The surface this nanobody covers is made of a helix, a neighbouring stretch of β-sheet and nearby loops, with acidic and basic side chains scattered among small neutral ones. It belongs to a protein from Actinomycetota that contains a putative pyridoxamine 5'-phosphate oxidase domain.

Target sequence: MSVRIDPTQVAGAVARRPFAYVITVSSDDGPHVRAVVAQWLGESFVARVGRRTTNNVEETGTATIVWPPLSVGERRHEYDDHTVIADCSAKCRDNGDSHELTAKPKGAVWHRPAK

Starting nanobody (VHH): QVQLQESGGGLVQAGGSLRLSCAASGRTSSLRTVGWFRQAPGKEREFVAAVSLRFGRTYYADSVKGRFTISRDNAKNTVFLQMNSLKPEDTAVYYCAGPAEYGNVRLADNYDYWGKGTQVTVSS

In silico complex, binder last:
């Protein structure tokens, strides 16, 4: 059973998680997954992304961010063995030779451990 | 920074065709997407079609799929909307627009640069 996280609390929930995956979709190519370091900045997560993520965001205006569980040795608290999944509204901008994703959580969960 | 100007509107009978043009000037290298929107009297502005200038992908509202085609001529900084099989409900002022950032191309609120519009009237 997944446990809901208030969107305003996602930053706190993932503060100890060192990296994430950004998932974006398009109607032509299906899902695209990119490993990122997502940094909280005000109201949104910010991450460096590439062309395919940006193209997908141009189509959908959305991104899903997945933070894996903490490593076994780092687990201290009840939900440290859960995956955090946040569905976000998203925009991108050019940033030199790359792109910058800005993703604002709209819904999120503690997803129970795989078995 | 970017100026957009529509042309090609007019009066046409149902079943007919028109081709709209959106000419861009100013800092056109910053233009990432061109979208077409339309607004009929008493109605909200609605999405019609868009083209990503960087990625080449095209987008259409369901109501115009198969009838309208968006295309571009990068050498002239011009985007076209070919409108075939026109219906009276296509009557509206048509606007071209461009956003400052990459985001959902179907949402008018994501667009920052707007043309003045061109009237399309489809008689029955």
């Amino acid at each position: 059973m997944s446990v809901r996280i208030d969107p305003t609390q996602v930053a706190g929930a993932v503060a100890r998680r060192p990296f994430a995956y950004v998932i974006t979709v398009s109607s032509d190519d299906g899902p695209h997954v990119r490993a990122v370091v997502a940094q909280w900045l005000g109201e949104s997560f910010v991450a460096r992304v590439g062309r395919r993520t940006t193209n997908n965001v141009e189509e959908t205006g959305t991104a899903t961010i997945v933070w894996p569980p903490l490593s076994v040795g780092e687990r201290r608290h009840e939900y440290d063995d859960h995956t955090v999944i946040a569905d976000c509204s998203a925009k991108c901008r050019d940033n030199g030779d790359s792109h910058e994703l800005t993703a604002k959580p709209k819904g999120a969960v503690w997803h129970r451990p795989a078995k | 920074q970017v100026q957009l100007q529509e042309s090609g509107g007019g009066l046409v009978q149902a079943g007919g065709s028109l081709r709209l043009s959106c000419a861009a000037s100013g800092r056109t290298s910053s233009l990432r997407t061109v979208g077409w929107f339309r607004q009929a009297p008493g109605k909200e502005r609605e999405f019609v079609a868009a083209v990503s200038l960087r990625f080449g992908r095209t987008y259409y509202a369901d109501s115009v799929k198969g009838r309208f085609t968006i295309s571009r001529d990068n050498a002239k900084n011009t985007v076209f909307l070919q409108m075939n099989s026109l219906k009276p409900e296509d009557t509206a002022v048509y606007y071209c627009a461009g956003p400052a950032e990459y985001g959902n191309v179907r949402l008018a609120d994501n667009y920052d640069y707007w043309g003045k519009g061109t009237q399309v009237t489809v008689s029955s």

Every structure and every verdict on binding here comes from computation, not measurement. Residues are numbered sequentially along each chain, without an antibody numbering scheme.

The target helix presents R51, T54, N55 and V57 through T60. The strands present K91 through D94 and H99, and the loops add S26, S27, D28 and G61. Each step makes a mutation in the template, meaning the best binder so far.

Q: Is the nanobody predicted to bind the target better with R57Y?

A: No, far worse. In CDR2, binder R57 hydrogen-bonds to target S27 and forms salt bridges with D28 and E59. With tyrosine there, the complex cannot be modelled reliably. Tyrosine can donate a hydrogen bond, but it lacks the positive charge that probably suits this acidic patch.

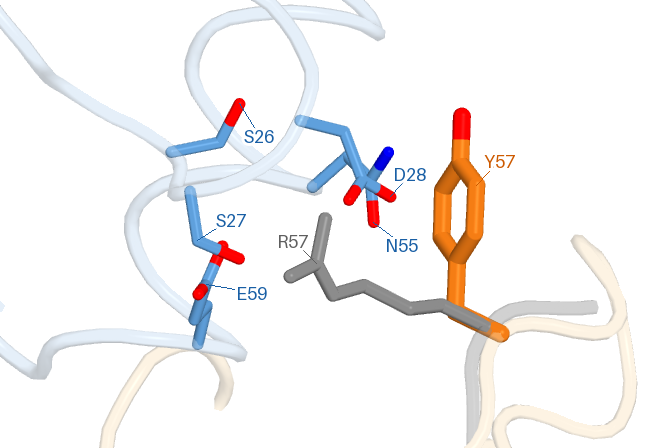
R57Y overlaid on the template's pose, with the old side chain gray, the new one orange, and target S26, S27, D28, N55 and E59 blue. In every panel, a dashed line is a polar contact in that particular model; the description keeps to bonds found in a majority of the models.

Q: Does the G103Y variant retain, exceed or fall short of the template's predicted binding?

A: It falls far short. Binder G103, in CDR3, only grazes target V57, E58 and K91, and the variant has no dependable placement. A large ring probably cannot fit where glycine lies between helix and strand.

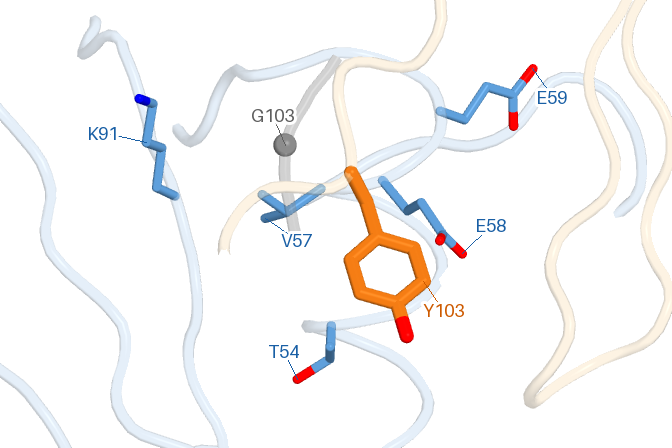
G103Y overlaid on the template's pose, near target T54, V57, E58, E59 and K91.

Q: If we make N110E, do we expect to lose affinity?

A: Yes, predicted affinity falls steeply. Binder N110, in CDR3, hydrogen-bonds to target K91. Glutamate might seem a natural partner for lysine, yet the variant yields no trustworthy complex. The contacts do not explain this loss.

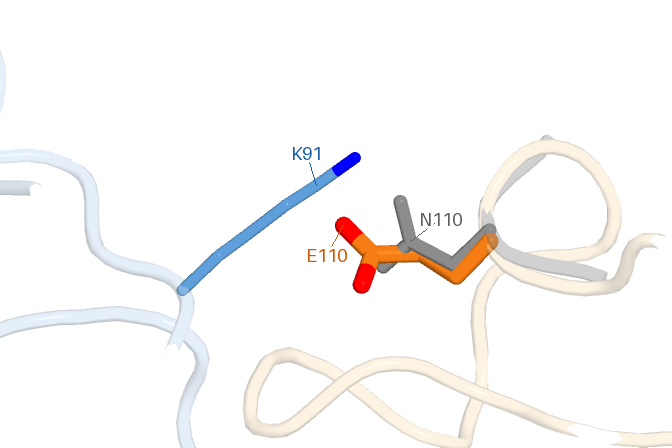
N110E overlaid on the template's pose, beside target K91.

Q: How does V105R change modelled binding to the target?

A: It erodes modelled binding severely. Binder V105, in CDR3, rests against target E58, and their backbones share a hydrogen bond. The arginine variant has no clear docking position. Although its charge complements E58, the long side chain may disturb a close backbone approach that compact valine allows.

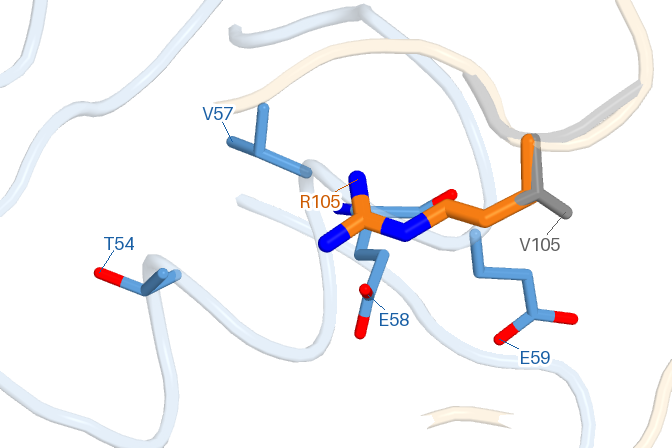
V105R overlaid on the template's pose, near target T54, V57, E58 and E59.

Q: Is predicted binding better with G103T?

A: No, it is worse. Where glycine makes only glancing contact, threonine hydrogen-bonds to the backbone of target A90 and leans on K91. Elsewhere, binder Y59 gains a hydrogen bond to target E58 and binder E101 a salt bridge with target K91, while binder Y102 loses its packing against target H99. The branched side chain may shift CDR3 at a cost that the added contacts do not repay.

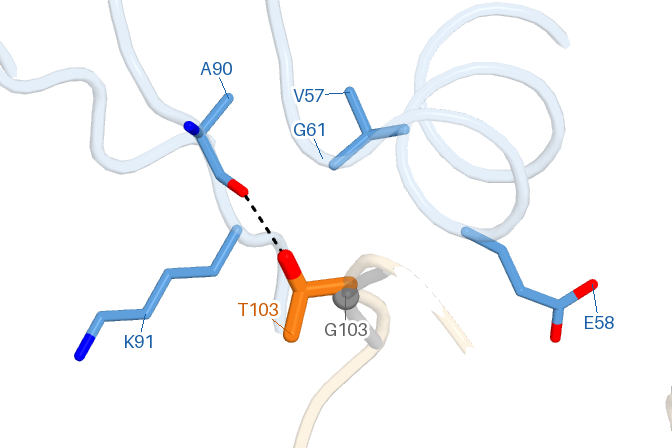
G103T with target V57, E58, G61, A90 and K91.

Q: Does Y59L match, beat or trail the template in computed binding?

A: It trails by a wide margin. Binder Y59, in CDR2, lies against target E59, whereas the leucine variant cannot be placed with confidence. A flat ring can cover the carbon stem of a glutamate, and leucine may lack the reach or shape to do so here.

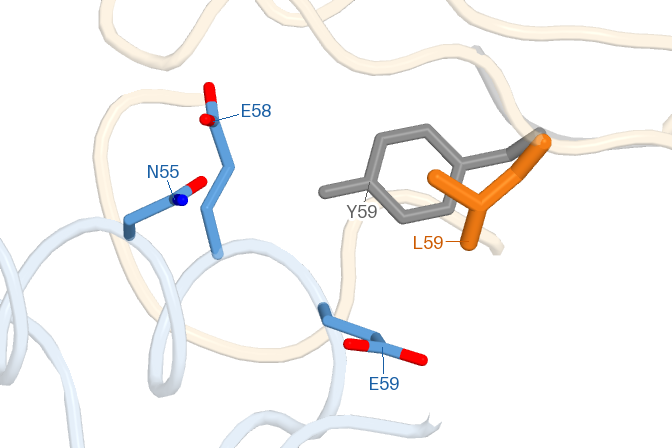
Y59L overlaid on the template's pose, near target N55, E58 and E59.

Q: If we make S52N, does predicted affinity drop?

A: Yes, sharply. The hydroxyl of binder S52, in CDR2, hydrogen-bonds to target E58. Asparagine is also a hydrogen-bond donor, but no reliable arrangement emerges with it. Its larger amide probably cannot fit the spacing that suits serine.

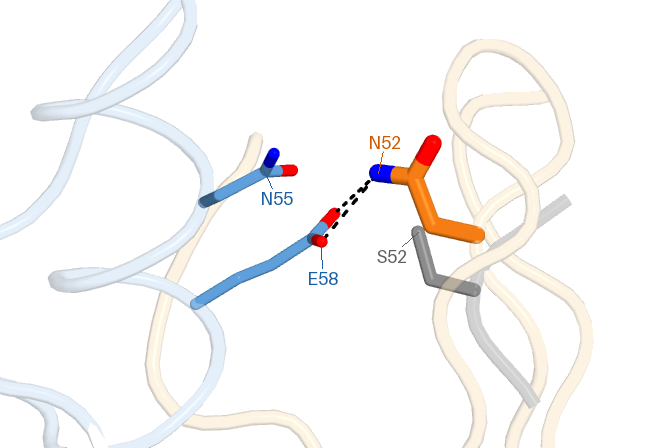
S52N with target N55 and E58.

Q: What does T33I do to predicted binding?

A: It weakens it greatly. Binder T33, in CDR1, also hydrogen-bonds to target E58, and the isoleucine variant leaves the binding geometry uncertain. The mutation both removes a hydroxyl and adds nonpolar bulk beside a charged group, so this step alone cannot tell us which matters.

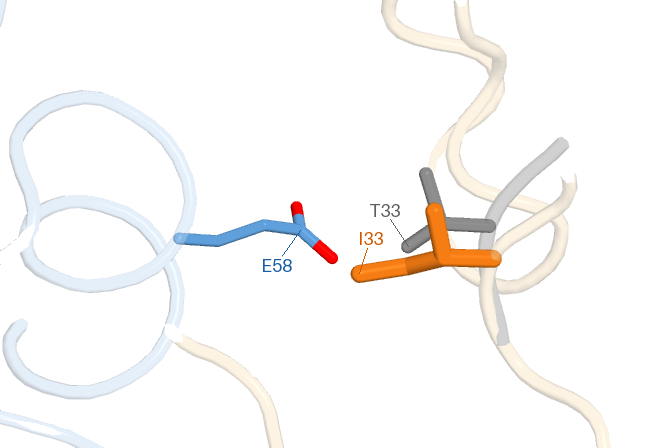
T33I beside target E58.

Q: Is the nanobody expected to bind better with F55L?

A: No, much worse. Binder F55, in CDR2, spreads over R51, T54 and N55 of the target helix. Leucine keeps the position hydrophobic but gives no convincing complex, which suggests that the broad aromatic face matters.

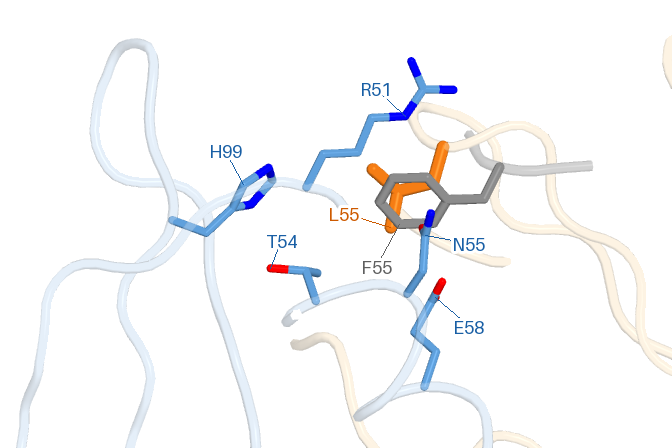
F55L with target R51, T54, N55, E58 and H99.

Q: Does R54N retain, exceed or fall short of the template's modelled binding?

A: It falls far short. Binder R54, in CDR2, forms a salt bridge with target D94 but also sits near the like charge of target R51. Asparagine removes the charge behind both effects, and the variant has no well-defined position on the target. Arginine's attraction or reach may be worth more than the repulsion costs.

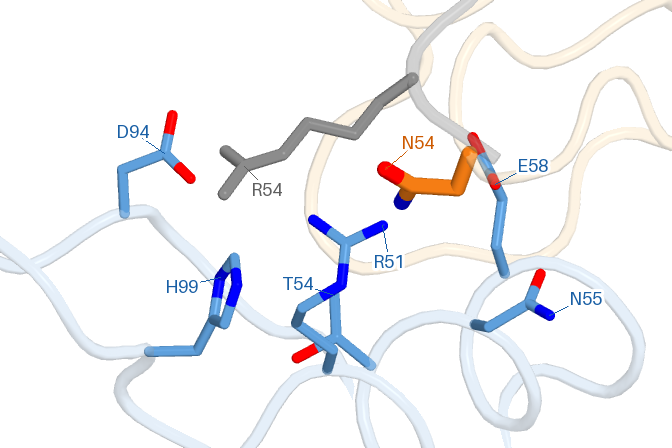
R54N overlaid on the template's pose, near target R51, T54, N55, E58, D94 and H99.

Q: If we make R57H, do we lose predicted affinity?

A: Yes, a great deal. Arginine's links to target S27, D28 and E59 give way to a complex too uncertain to interpret. Histidine is shorter and mostly uncharged at neutral pH. Together with R57Y, this suggests that the site needs a long, positive side chain.

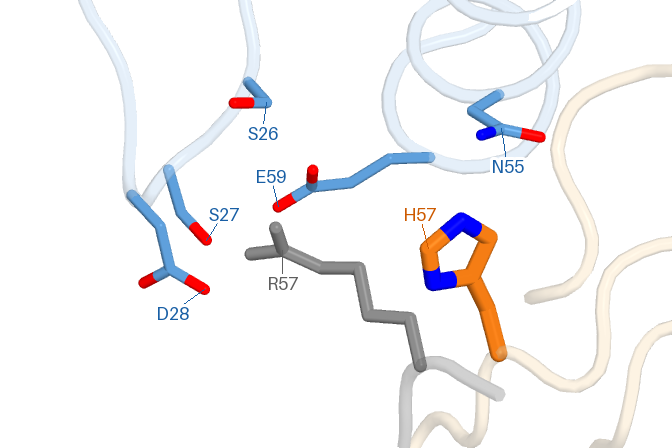
R57H with target S26, S27, D28, N55 and E59.

Q: How does G103A change computed binding?

A: It boosts computed binding, and G103A joins the template. Like glycine, alanine only brushes target V57, E58 and K91, so the contacts offer no clear explanation. A methyl group may steady the loop or fill a little space that is too tight for threonine or tyrosine.

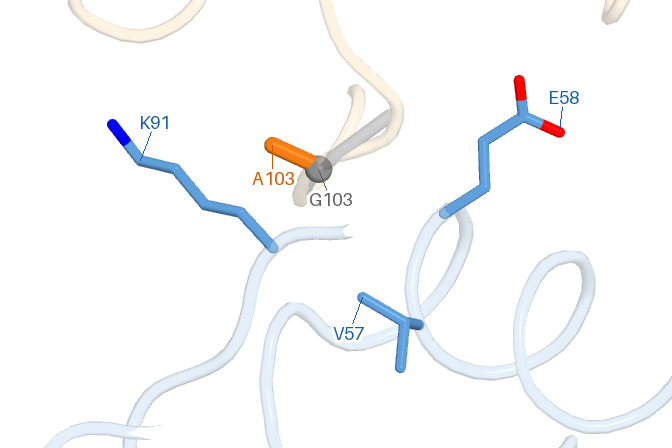
G103A with target V57, E58 and K91.

Q: Is the nanobody predicted to bind better with D109E?

A: Yes, better, and the template now carries G103A/D109E. Neither aspartate nor glutamate at this CDR3 position keeps a consistent contact with the target. The charge is unchanged and the side chain is a carbon longer. An indirect effect on the loop is possible, but the contacts leave the gain unexplained.

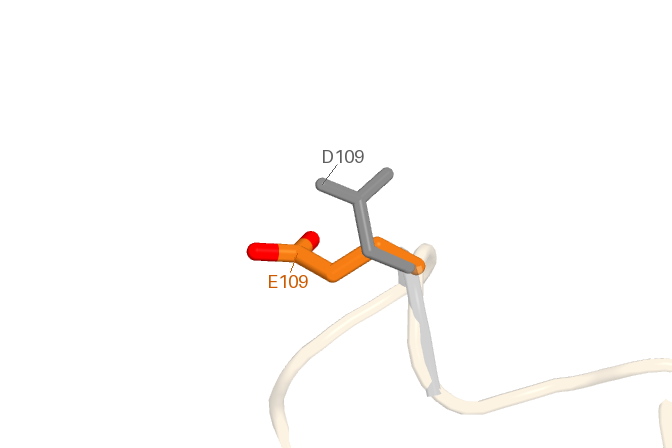
D109E, with no target residue close enough to be drawn.

Q: Does N104Y match, beat or trail the template in predicted binding?

A: It trails it. Binder N104, in CDR3, sits against target T60 and hydrogen-bonds to its backbone. Tyrosine lies across target E59, T60 and G61, and binder F55 gains contact with target E58, but the hydrogen bond is gone. Broader packing apparently does not replace that well-placed polar link.

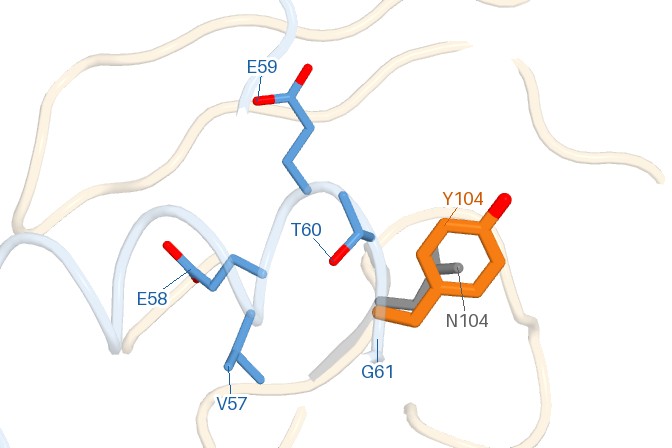
N104Y with target V57, E58, E59, T60 and G61.

Q: If we make R32S, do we expect to lose affinity?

A: No, predicted affinity stays about the same, and the template keeps R32. This CDR1 arginine forms a salt bridge with target D94, while serine merely skims target E58. The bridge seems to contribute little, as is common for charge pairs that compete with water.

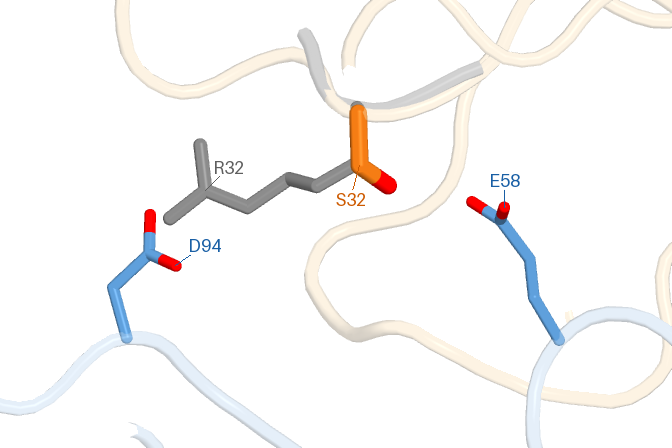
R32S with target E58 and D94.

Q: What does T33A do to modelled binding?

A: It strengthens it, and the template becomes G103A/D109E/T33A. Alanine gives up threonine's hydrogen bond to target E58 and only lightly touches that residue. Isoleucine also lacks the hydroxyl yet fares far worse, albeit in an earlier template. Size is therefore the likelier issue, with a small side chain perhaps leaving more room for E58.

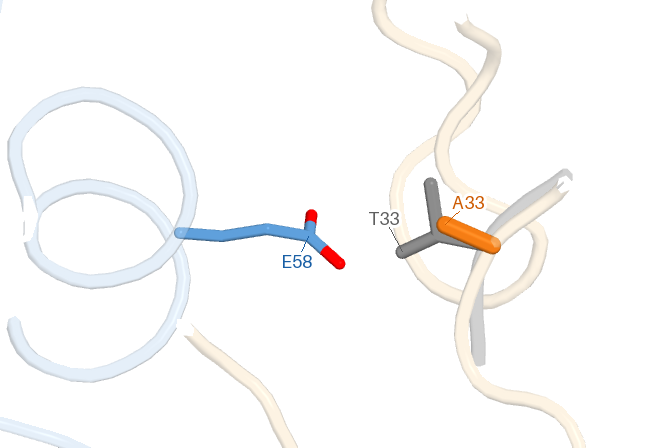
T33A beside target E58.

Q: Is computed binding better with Y102D?

A: No, far worse. Binder Y102, in CDR3, nestles among target T54, E58, C92, R93, D94 and H99. It also hydrogen-bonds to D94 and pairs backbone to backbone with C92. The aspartate variant cannot be docked reliably, probably because it removes the ring and brings negative charge near target E58 and D94.

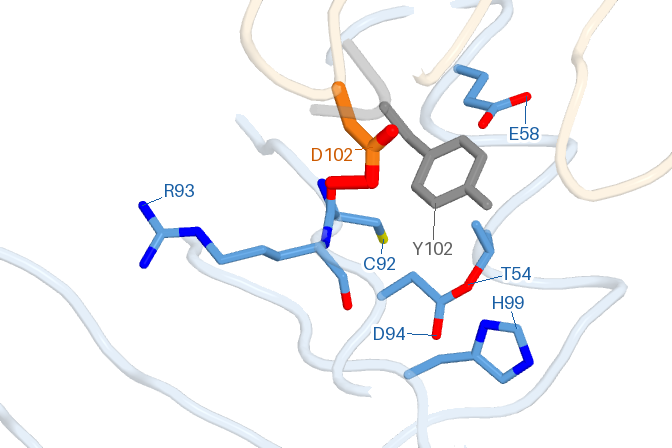
Y102D with target T54, E58, C92, R93, D94 and H99.

Q: Does Y102S retain, exceed or fall short of the template's predicted binding?

A: It falls far short. Serine keeps the backbone hydrogen bond and packing with target C92 but loses tyrosine's other contacts. Binder E101 gains a salt bridge with target R93, and binder R54 is no longer close to target R51, yet these changes do not compensate. Since a neutral replacement also fares badly, the missing aromatic side chain is probably the main cause.

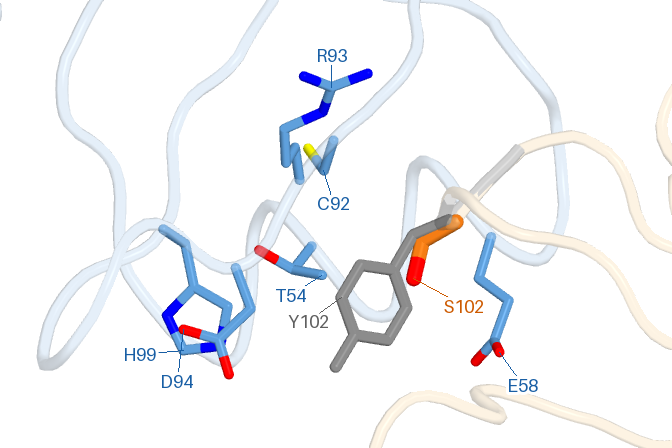
Y102S with target T54, E58, C92, R93, D94 and H99.

The best design overall is T33A/G103A/D109E. It is predicted to bind far better than the starting nanobody, and its interface is modelled with confidence.

Final sequence: QVQLQESGGGLVQAGGSLRLSCAASGRTSSLRAVGWFRQAPGKEREFVAAVSLRFGRTYYADSVKGRFTISRDNAKNTVFLQMNSLKPEDTAVYYCAGPAEYANVRLAENYDYWGKGTQVTVSS

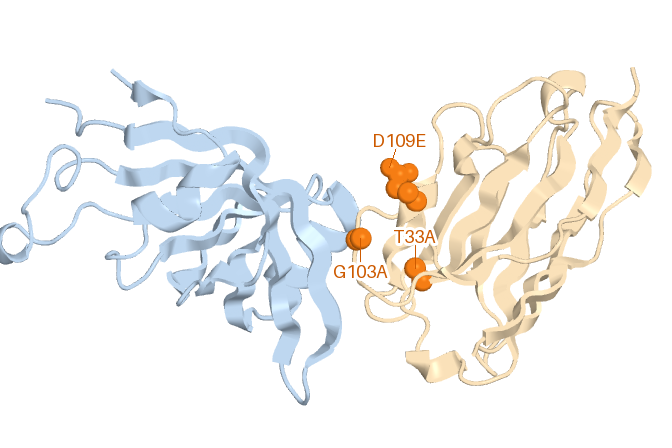
The whole final complex, with the target pale blue, the binder pale orange and the side chains of T33A/G103A/D109E as orange spheres.

The predictions favor a binder that holds this target mainly through CDR2 and CDR3. In CDR3, they favor tyrosine at 102 to span helix and strand, asparagine at 104 to reach the backbone of target T60, and compact valine at 105 against target E58. In CDR2, they favor a small hydroxyl at 52 for target E58, aromatic rings at 55 and 59 along the helix, and arginine at 57 for target D28 and E59.

Binder R54 and N110 also appear worth keeping, although their starting links to target D94 and K91 are absent from the final model. There, target K91 forms a salt bridge with binder E101 and lies against binder A103. Glutamate is preferred to aspartate at binder position 109 for no evident reason, while position 32 tolerates serine.

At binder positions 33 and 103, alanine fares best of the residues tried. The changes to avoid are added bulk at 33, 52, 103, 104 or 105 beyond these preferred residues, loss of the rings at 55, 59 or 102, and loss of arginine at 54 or 57. On this surface, the predictions favor keeping the aromatic and charged anchors with small side chains between them, even when a larger residue would make more contacts.